Designing an antibody Fv against an ArnR1-like winged helix-turn-helix domain

The target is an ArnR1-like winged helix-turn-helix domain-containing protein from a Candidatus Melainabacteria bacterium, and the sequence used may represent just one domain of it.

Target sequence: MFHDSAQSKLALRILRLLFYARKDESRGGGLKPKELFERSGLKDLREMEAVVKTLRAHKMVGAADRAFVITQEGIDYLLKSDH

Starting Fv: VH: EVQLQQSGAELVKPGASVKLSCTASGFTSTDHSSHWVKQRPEQGLEWIGRILPEDGYTKYDPKFQGKATITADTSSNTAYLQLSSLTSEDTAVYYCARHLLMHYWGQGTTLTVSS VL: DIVLTQSQKFMSTSVGDRVSVTCKASQNVQRFWAWYQQKPGQSPKALIYSAKIKVSGVPDRFTGSGSGTDFTLTISNVQSEDLAEYFCQQFYFGPYTFGGGTKLEIK

The two are predicted to dock like this:
Amino acid sequence: MFHDSAQSKLALRILRLLFYARKDESRGGGLKPKELFERSGLKDLREMEAVVKTLRAHKMVGAADRAFVITQEGIDYLLKSDH
Amino acid sequence: EVQLQQSGAELVKPGASVKLSCTASGFTSTDHSSHWVKQRPEQGLEWIGRILPEDGYTKYDPKFQGKATITADTSSNTAYLQLSSLTSEDTAVYYCARHLLMHYWGQGTTLTVSS
Amino acid sequence: DIVLTQSQKFMSTSVGDRVSVTCKASQNVQRFWAWYQQKPGQSPKALIYSAKIKVSGVPDRFTGSGSGTDFTLTISNVQSEDLAEYFCQQFYFGPYTFGGGTKLEIK
């Protein structure tokens, strides 16, 4: 079940961006912090960083080659939250 | 209840272009991702591409690059598939699908390209 | 492109049976895998995500399994309404690709 809180919505948006950034040609398949911030549409990098920190603590976002990547746990959360 | 309503069947001549539409209603999810899929009896299902309307970012199967253009209008909850330079190979049923992994599907639009 | 092979194009079974639809990927896709059902005259319907997670409303008799390259959709206690074509799909590596389909007939 998806929550309507602003941070929950931002978390799902970040997970969707990382899901769709998974590459078809190169290793890693994520977004570097600057690119994630630009695609997020946020005005405040600290807001994004706080949400990413929480997602990483819950094992939903990983890091590879200096980019954030979605994990299987992140995909499972994204799928379950959109009821 | 989520419903995806696609535009009606099209009969067009080779060389023309067509724009198919898909309007969502009853959608409570924040996932506005839209996908398009082509189905022919002998070729099965082929993913054409998708758009994430929040950032306008599109991704296409290379086979459809230059053939297909996917757009969206978030104010009307509508996604579009434009097909250009039509040939008989474009004759198919076209589905729209919504959600990360195409959870919701429209009823399909039959496109017939005939000289 | 990642090629998905459903070697069983047609399967015939009876109500109450257990049937398994298999699909093999040309390379490791981890669990980035989905299964779809298409009943005659209808659009596809999502059944399984992430290889084994059921979409809400999908009957318990449908289960997904597998990881890597070999994936299975199992239907226990087959019902007459399970008459459909079943497609596997990968979402590991773009473009997304589908298997060729397996048509399940109910005797």

The site is mostly helical. It combines a hydrophobic patch (F19, Y20, I75, L78, L79) with basic residues (R13, R16, R22, K23, R39), a polar edge at Q72 and D76, and the C-terminal tail around D82. Binder residues carry H: or L: for the heavy or light chain and are numbered sequentially along each, while target residues have no prefix.

All structures and binding outcomes here are predicted, and none is measured. Each mutant is compared with the parent sequence, meaning the best design up to that point.

1. H:S33T, in CDR-H1, leaves predicted binding about the same. Serine both hydrogen-bonds to Y20 and lies against it, whereas threonine keeps only the hydrogen bond. H:L100 also loses touch with Y20, and L:S50 with D76. The extra methyl group brings no evident benefit, and the parent sequence stays.

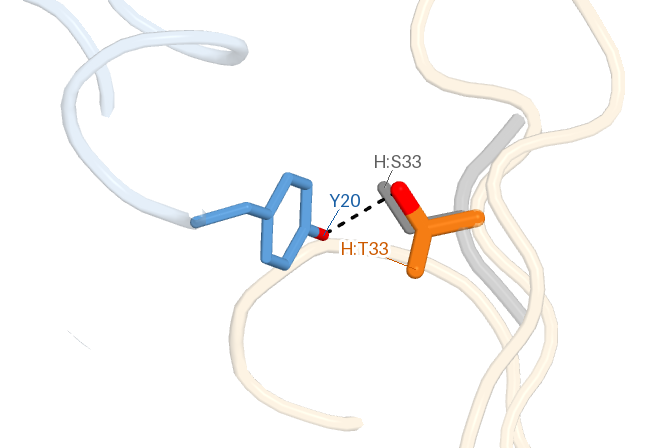
H:S33T beside Y20, with the old side chain in gray, the new one in orange and target residues in blue. These views use one predicted model apiece and draw its polar contacts as dashes; the text follows the consensus of the predictions, so the two can differ.

2. Pairing H:S33I with L:F32I, in CDR-L1, is computed to be neutral. Isoleucine at H:33 cannot hydrogen-bond to Y20 but still rests against it. At L:32, the smaller side chain keeps I75 and exchanges R22 for F19. Hydrophobic contact may make up for the missing hydrogen bond, although the pair cannot be separated. Neither is kept.

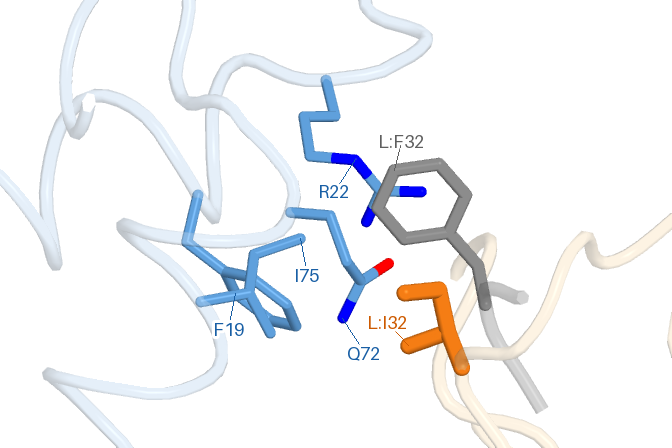
L:F32I with F19, R22, Q72 and I75.

3. With L:F93A, in CDR-L3, predicted binding is essentially unchanged. The phenyl ring lies against K23, while alanine only grazes R22, and the salt bridge from H:K59 to D24 disappears. This parent sequence seems able to spare both contacts, but nothing is gained and phenylalanine stays.

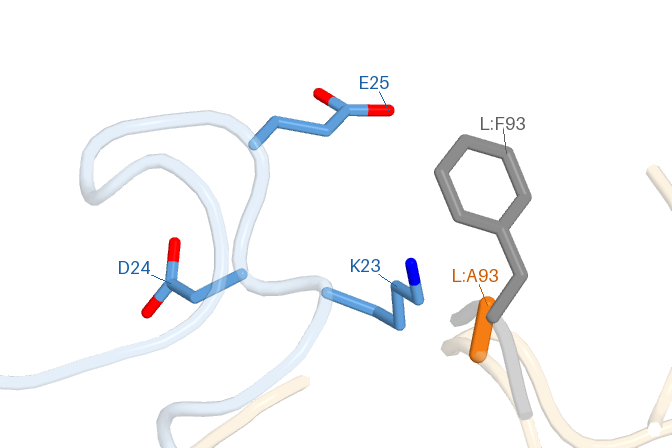
L:F93A with K23, D24 and E25.

4. The mutant combining H:R50Y in CDR-H2, L:R31N in CDR-L1 and L:I53P in CDR-L2 shows no clear change in predicted binding. Tyrosine takes over the arginine's contact with Y20. Asparagine hardly reaches Q72, which the old arginine leaned on, and proline gives up the isoleucine's contact with D76. The thinner light-chain contacts are tolerated in this combination, which is not carried forward.

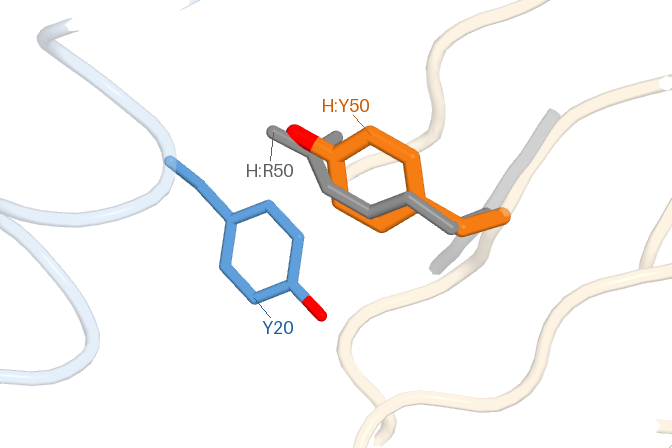
H:R50Y next to Y20.

5. Together, the framework replacement L:Y49D, L:I53T in CDR-L2 and L:F91L in CDR-L3 are computed to make little difference. L:49 lets go of L79 and L:53 of D76. Leucine at L:91 loses the ring's contact with F19 and the backbone hydrogen bond to R22, while H:E54 picks up L17. The contacts do not explain why so much loss costs so little. The parent sequence is unchanged.

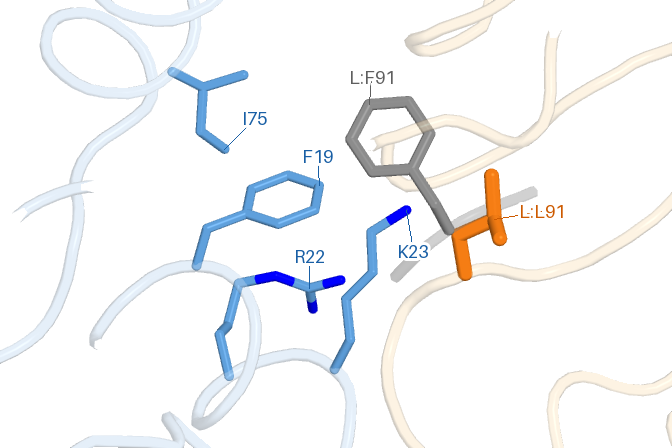
L:F91L among F19, R22, K23 and I75.

6. Predicted binding holds level for H:H99V, in CDR-H3, with L:I53H. Valine sits against D82 as histidine does, so that contact does not require an imidazole. The new histidine at L:53 only brushes D76, and H:K59 swaps its salt bridge with D24 for a hydrogen bond to that residue's backbone. Neither replacement is adopted.

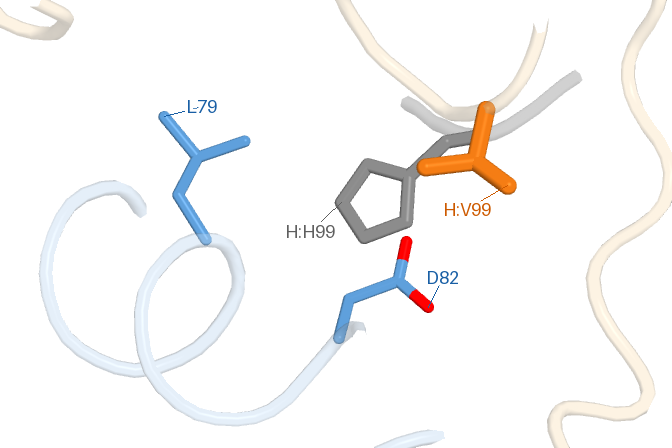
H:H99V with L79 and D82.

7. H:L101T, in CDR-H3, together with L:R31H is computed to be favorable. Both new side chains touch the target only lightly: threonine skims L79 and H83 where leucine rested on L79, and histidine skims Q72 and D76 where arginine rested on Q72. The visible gain is in CDR-H1, where H:S29 and H:T30 form new hydrogen bonds to D82, even as H:H99 loses that residue. The tail may be settling more comfortably against the heavy chain, though neither replacement can be credited alone. Both enter the parent sequence.

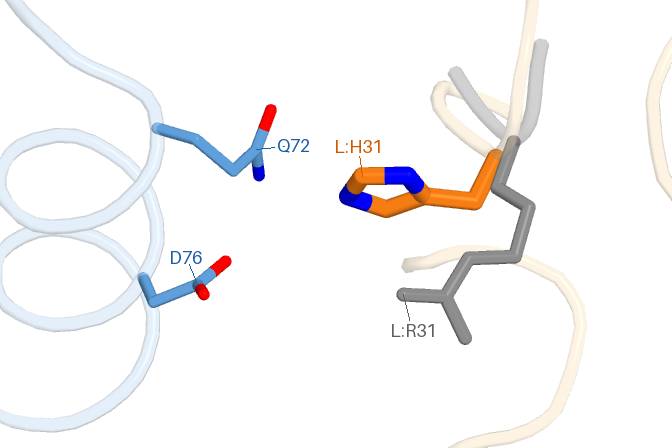
L:R31H with Q72 and D76, the earlier binder superposed on the mutant's pose.

8. For H:T30Q and H:S33F in CDR-H1, plus H:Y57N in CDR-H2, predicted binding is weaker. In the parent sequence, H:T30 touches K9 and hydrogen-bonds to R16 and D82, H:S33 holds Y20, and H:Y57 lies against E25 and R39. The mutant cannot be placed reliably on the target, so its contacts are unknown. Larger side chains may crowd the closely fitted CDR-H1, but the cause is not isolated. All are discarded.

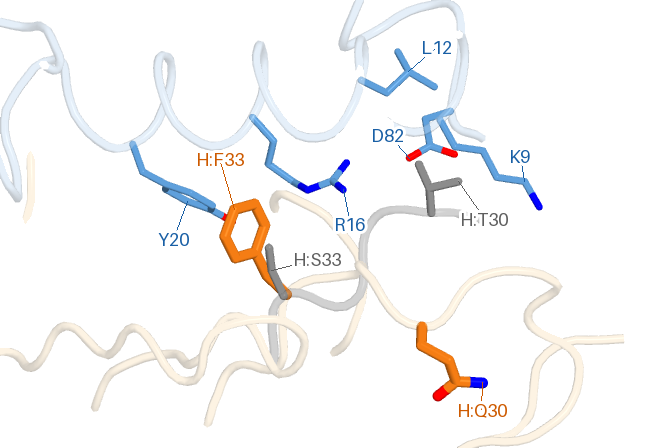
H:T30Q and H:S33F overlaid on the parent sequence's pose, with K9, L12, R16, Y20 and D82.

9. The CDR-L3 pair L:F91V and L:F93M is computed to be unfavorable. Valine makes no lasting contact where phenylalanine met F19, and methionine moves from R22 and K23 to D24. A new salt bridge from H:E54 to R16 does not compensate. Each ring has been removed before without penalty, so the cost may come from losing both, from these particular side chains or from the changed background. Both phenylalanines remain.

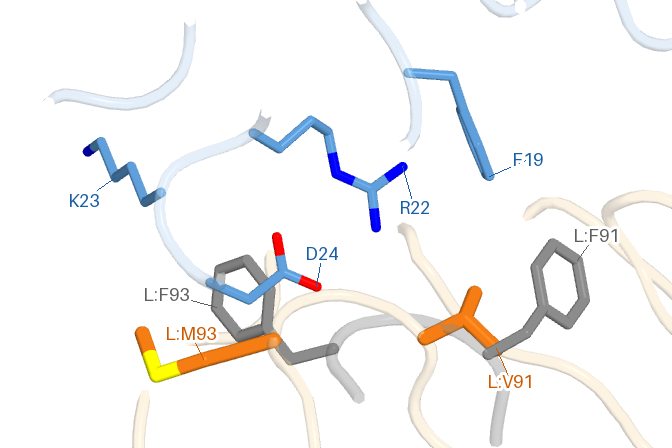
L:F91V and L:F93M with F19, R22, K23 and D24.

10. H:S33T, now on the parent sequence carrying H:T101 and L:H31, gives stronger predicted binding. This time threonine keeps both the hydrogen bond to Y20 and the close fit against it, although H:L100 loses L79. The contacts show no obvious gain, but the branched side chain may fill the space beside Y20 better in this pose. A replacement that was neutral in mutant 1 is therefore kept here.

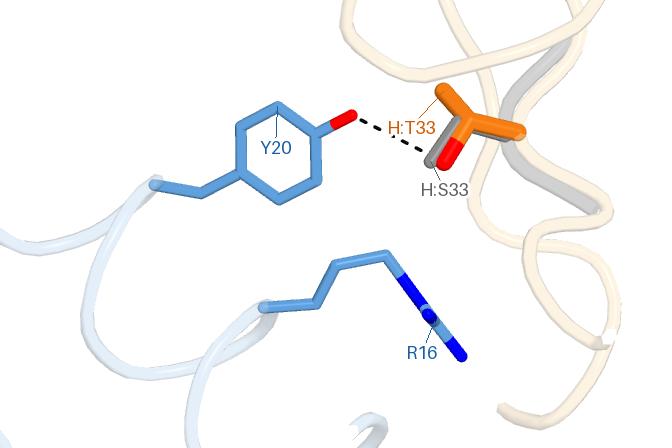
H:S33T with R16 and Y20.

11. H:E54V, in CDR-H2, has no appreciable effect on predicted binding. Valine gives up the glutamate's salt bridge to R13 but still touches that residue and adds L17. H:D31 takes over the salt bridge, while H:S29 loses its hydrogen bonds to D82. The gains and losses seem to cancel, and glutamate stays.

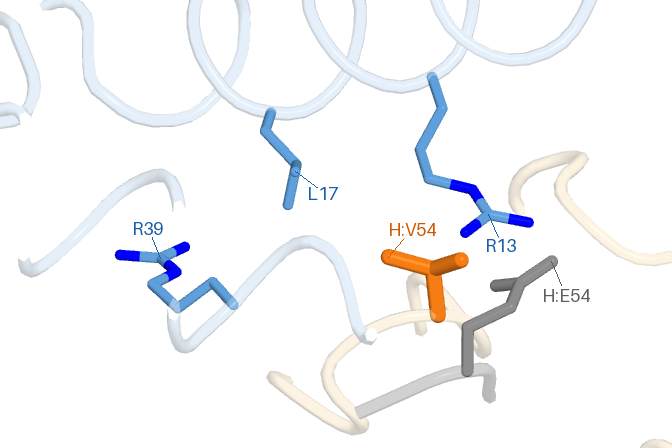
H:E54V with R13, L17 and R39.

12. With H:T33N, predicted binding is far weaker. Threonine hydrogen-bonds to Y20 and fits against it, whereas the asparagine mutant yields no trustworthy pose. Serine and threonine work here, and isoleucine was tolerated in mutant 2, so hydrogen-bonding ability alone is unlikely to be what matters. A planar, polar amide probably fits this space poorly. Threonine is retained.

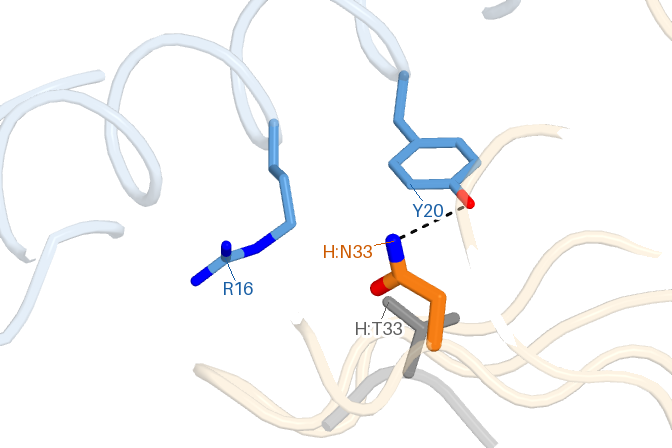
H:T33N with R16 and Y20.

13. The conservative CDR-H1 replacement H:D31E is computed to be unfavorable. Aspartate lies against R16, forms a salt bridge with it and hydrogen-bonds to D82 through its backbone. The longer glutamate pairs with R13 instead, and its backbone bonds to R16. H:E54 gains a salt bridge to R16, but H:S29 loses D82 and H:T30 loses K9. One extra methylene appears to shift the loop's register, and the mutant is dropped.

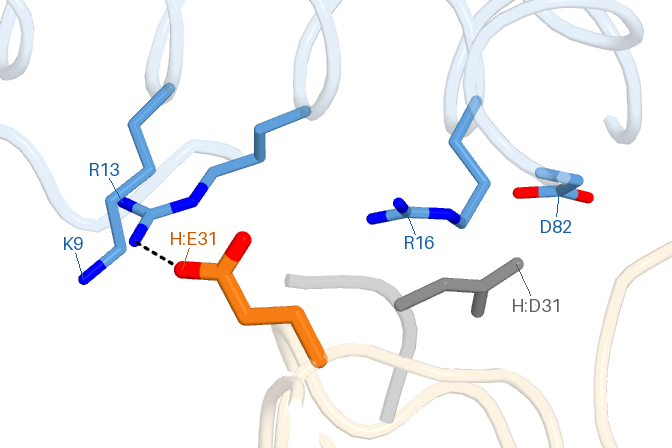
H:D31E with K9, R13, R16 and D82.

14. Predicted binding is stronger when H:L100I and H:H103E, both in CDR-H3, are combined with L:F32L. Isoleucine keeps F19 and Y20 and trades L78 for L79. Glutamate hydrogen-bonds to H83, which histidine merely rested against. Leucine at L:32 makes only glancing contact where the ring met F19, I75 and L79, and L:F91 loses F19, but neighboring L:H31 now hydrogen-bonds to Q72 and D76. The added polar contacts may outweigh the looser packing, though the credit belongs to the set. All three are carried forward.

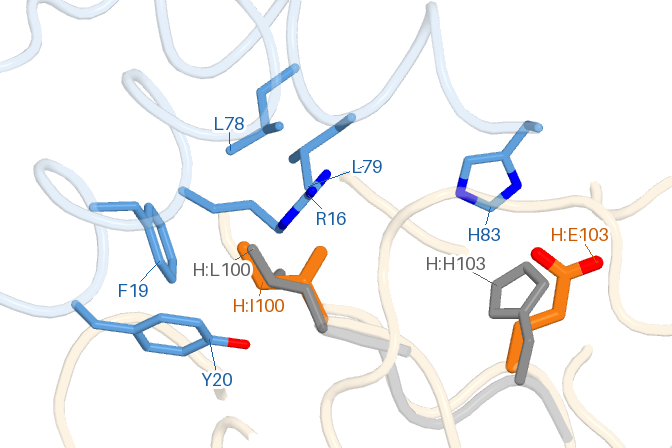
H:L100I and H:H103E with R16, F19, Y20, L78, L79 and H83.

15. L:H31N is computed to be neither favorable nor unfavorable. Asparagine preserves the histidine's hydrogen bond to Q72 but not the one to D76, while L:L32 moves closer to F19. The D76 bond thus looks dispensable, or is offset by the new packing. Histidine stays.

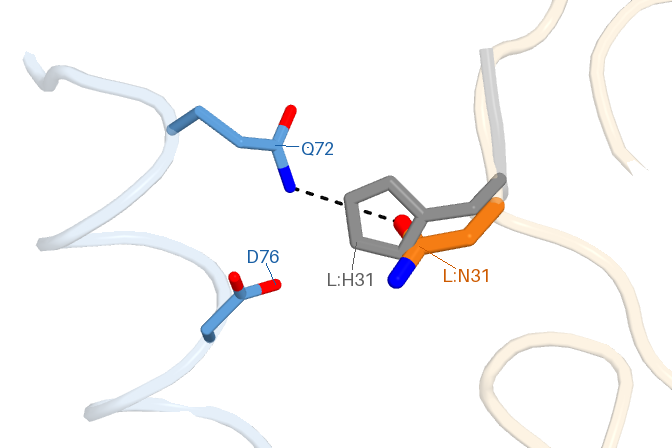
L:H31N with Q72 and D76.

16. H:Y57D, in CDR-H2, is computed to be favorable. In this parent sequence the tyrosine scarcely reaches R39, whereas aspartate sits against it and forms a salt bridge. H:S29 also draws closer to D82. Charge complementarity with R39 is the likely reason for the gain, and the aspartate is kept.

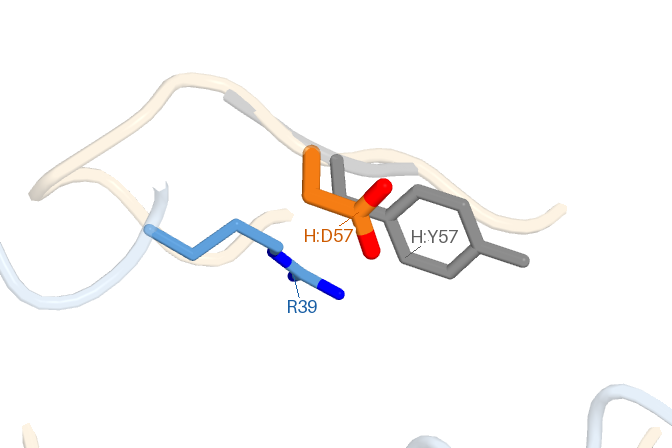
H:Y57D next to R39.

17. For H:T101Y, predicted binding is weaker. Despite its size, tyrosine only skims L79 and H83, just as threonine does, and H:S29 and H:T30 lose hydrogen bonds to D82. These are among the bonds that appeared when threonine replaced leucine in mutant 7, which suggests that bulk at H:101 disturbs the tail's fit against CDR-H1. Threonine remains.

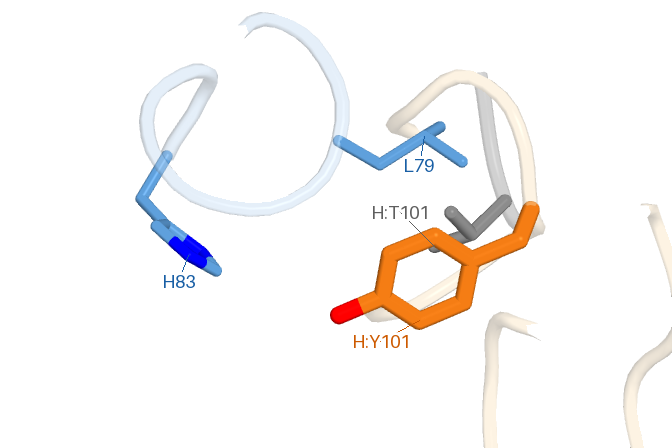
H:T101Y with L79 and H83.

18. L:F93A, repeated on the current parent sequence, is computed to be unfavorable. Alanine still touches K23 but offers far less surface than the ring. Across the interface, H:D31 and H:E54 gain salt bridges to R13 and R16, while H:S29 loses its hold on D82. The ring, dispensable in mutant 3, may now help steady the whole pose, and it stays.

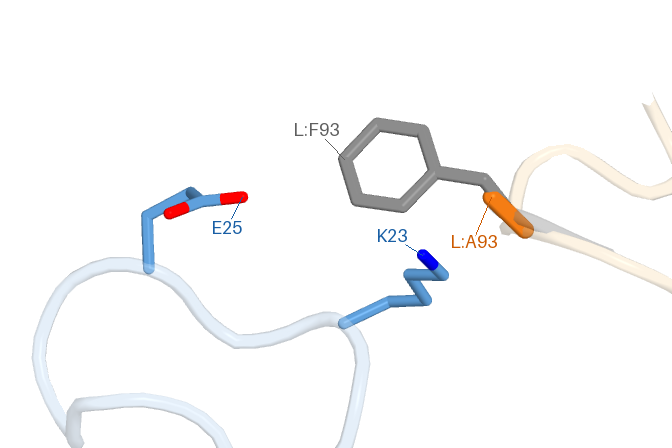
L:F93A with K23 and E25.

The best design is mutant 16, which carries H:S33T, H:Y57D, H:L100I, H:L101T, H:H103E, L:R31H and L:F32L. Its predicted binding is far stronger than that of the starting Fv, and its interface is modelled with confidence.

Final Fv: VH: EVQLQQSGAELVKPGASVKLSCTASGFTSTDHTSHWVKQRPEQGLEWIGRILPEDGDTKYDPKFQGKATITADTSSNTAYLQLSSLTSEDTAVYYCARHITMEYWGQGTTLTVSS VL: DIVLTQSQKFMSTSVGDRVSVTCKASQNVQHLWAWYQQKPGQSPKALIYSAKIKVSGVPDRFTGSGSGTDFTLTISNVQSEDLAEYFCQQFYFGPYTFGGGTKLEIK

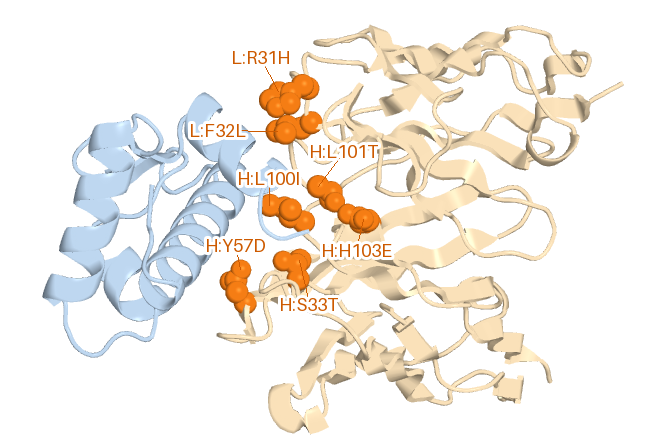
The final complex, with the target in pale blue, the binder in pale orange and side chains that differ from the start as orange spheres.

For this target, the predictions favor a hydrophobic center, with an aliphatic side chain at H:100 against F19, Y20, L78 and L79. Threonine at H:33 suits Y20, flanked by H:R50 and H:L52. Phenylalanines are best retained at L:91, against F19 and L79, and at L:93, against K23, while the L:Y92 backbone holds R22.

Around that center, they favor short hydroxyl side chains at H:29 and H:30 for D82, a small residue at H:101, and aspartates at H:31 beside R16 and H:57 beside R39. Glutamate at H:103 meets H83, though it was tested only in combination. L:31 can be histidine or asparagine facing Q72, and H:54 can be glutamate or valine facing R13.

The predictions argue against asparagine at H:33, a longer acid at H:31, a large ring at H:101 and alanine at L:93 in the refined interface. Several mutants with weaker predicted binding gain salt bridges while loosening CDR-H1 from D82, so a new ion pair is no guarantee. A neutral replacement also deserves retesting once the parent sequence changes, since its computed effect can move either way.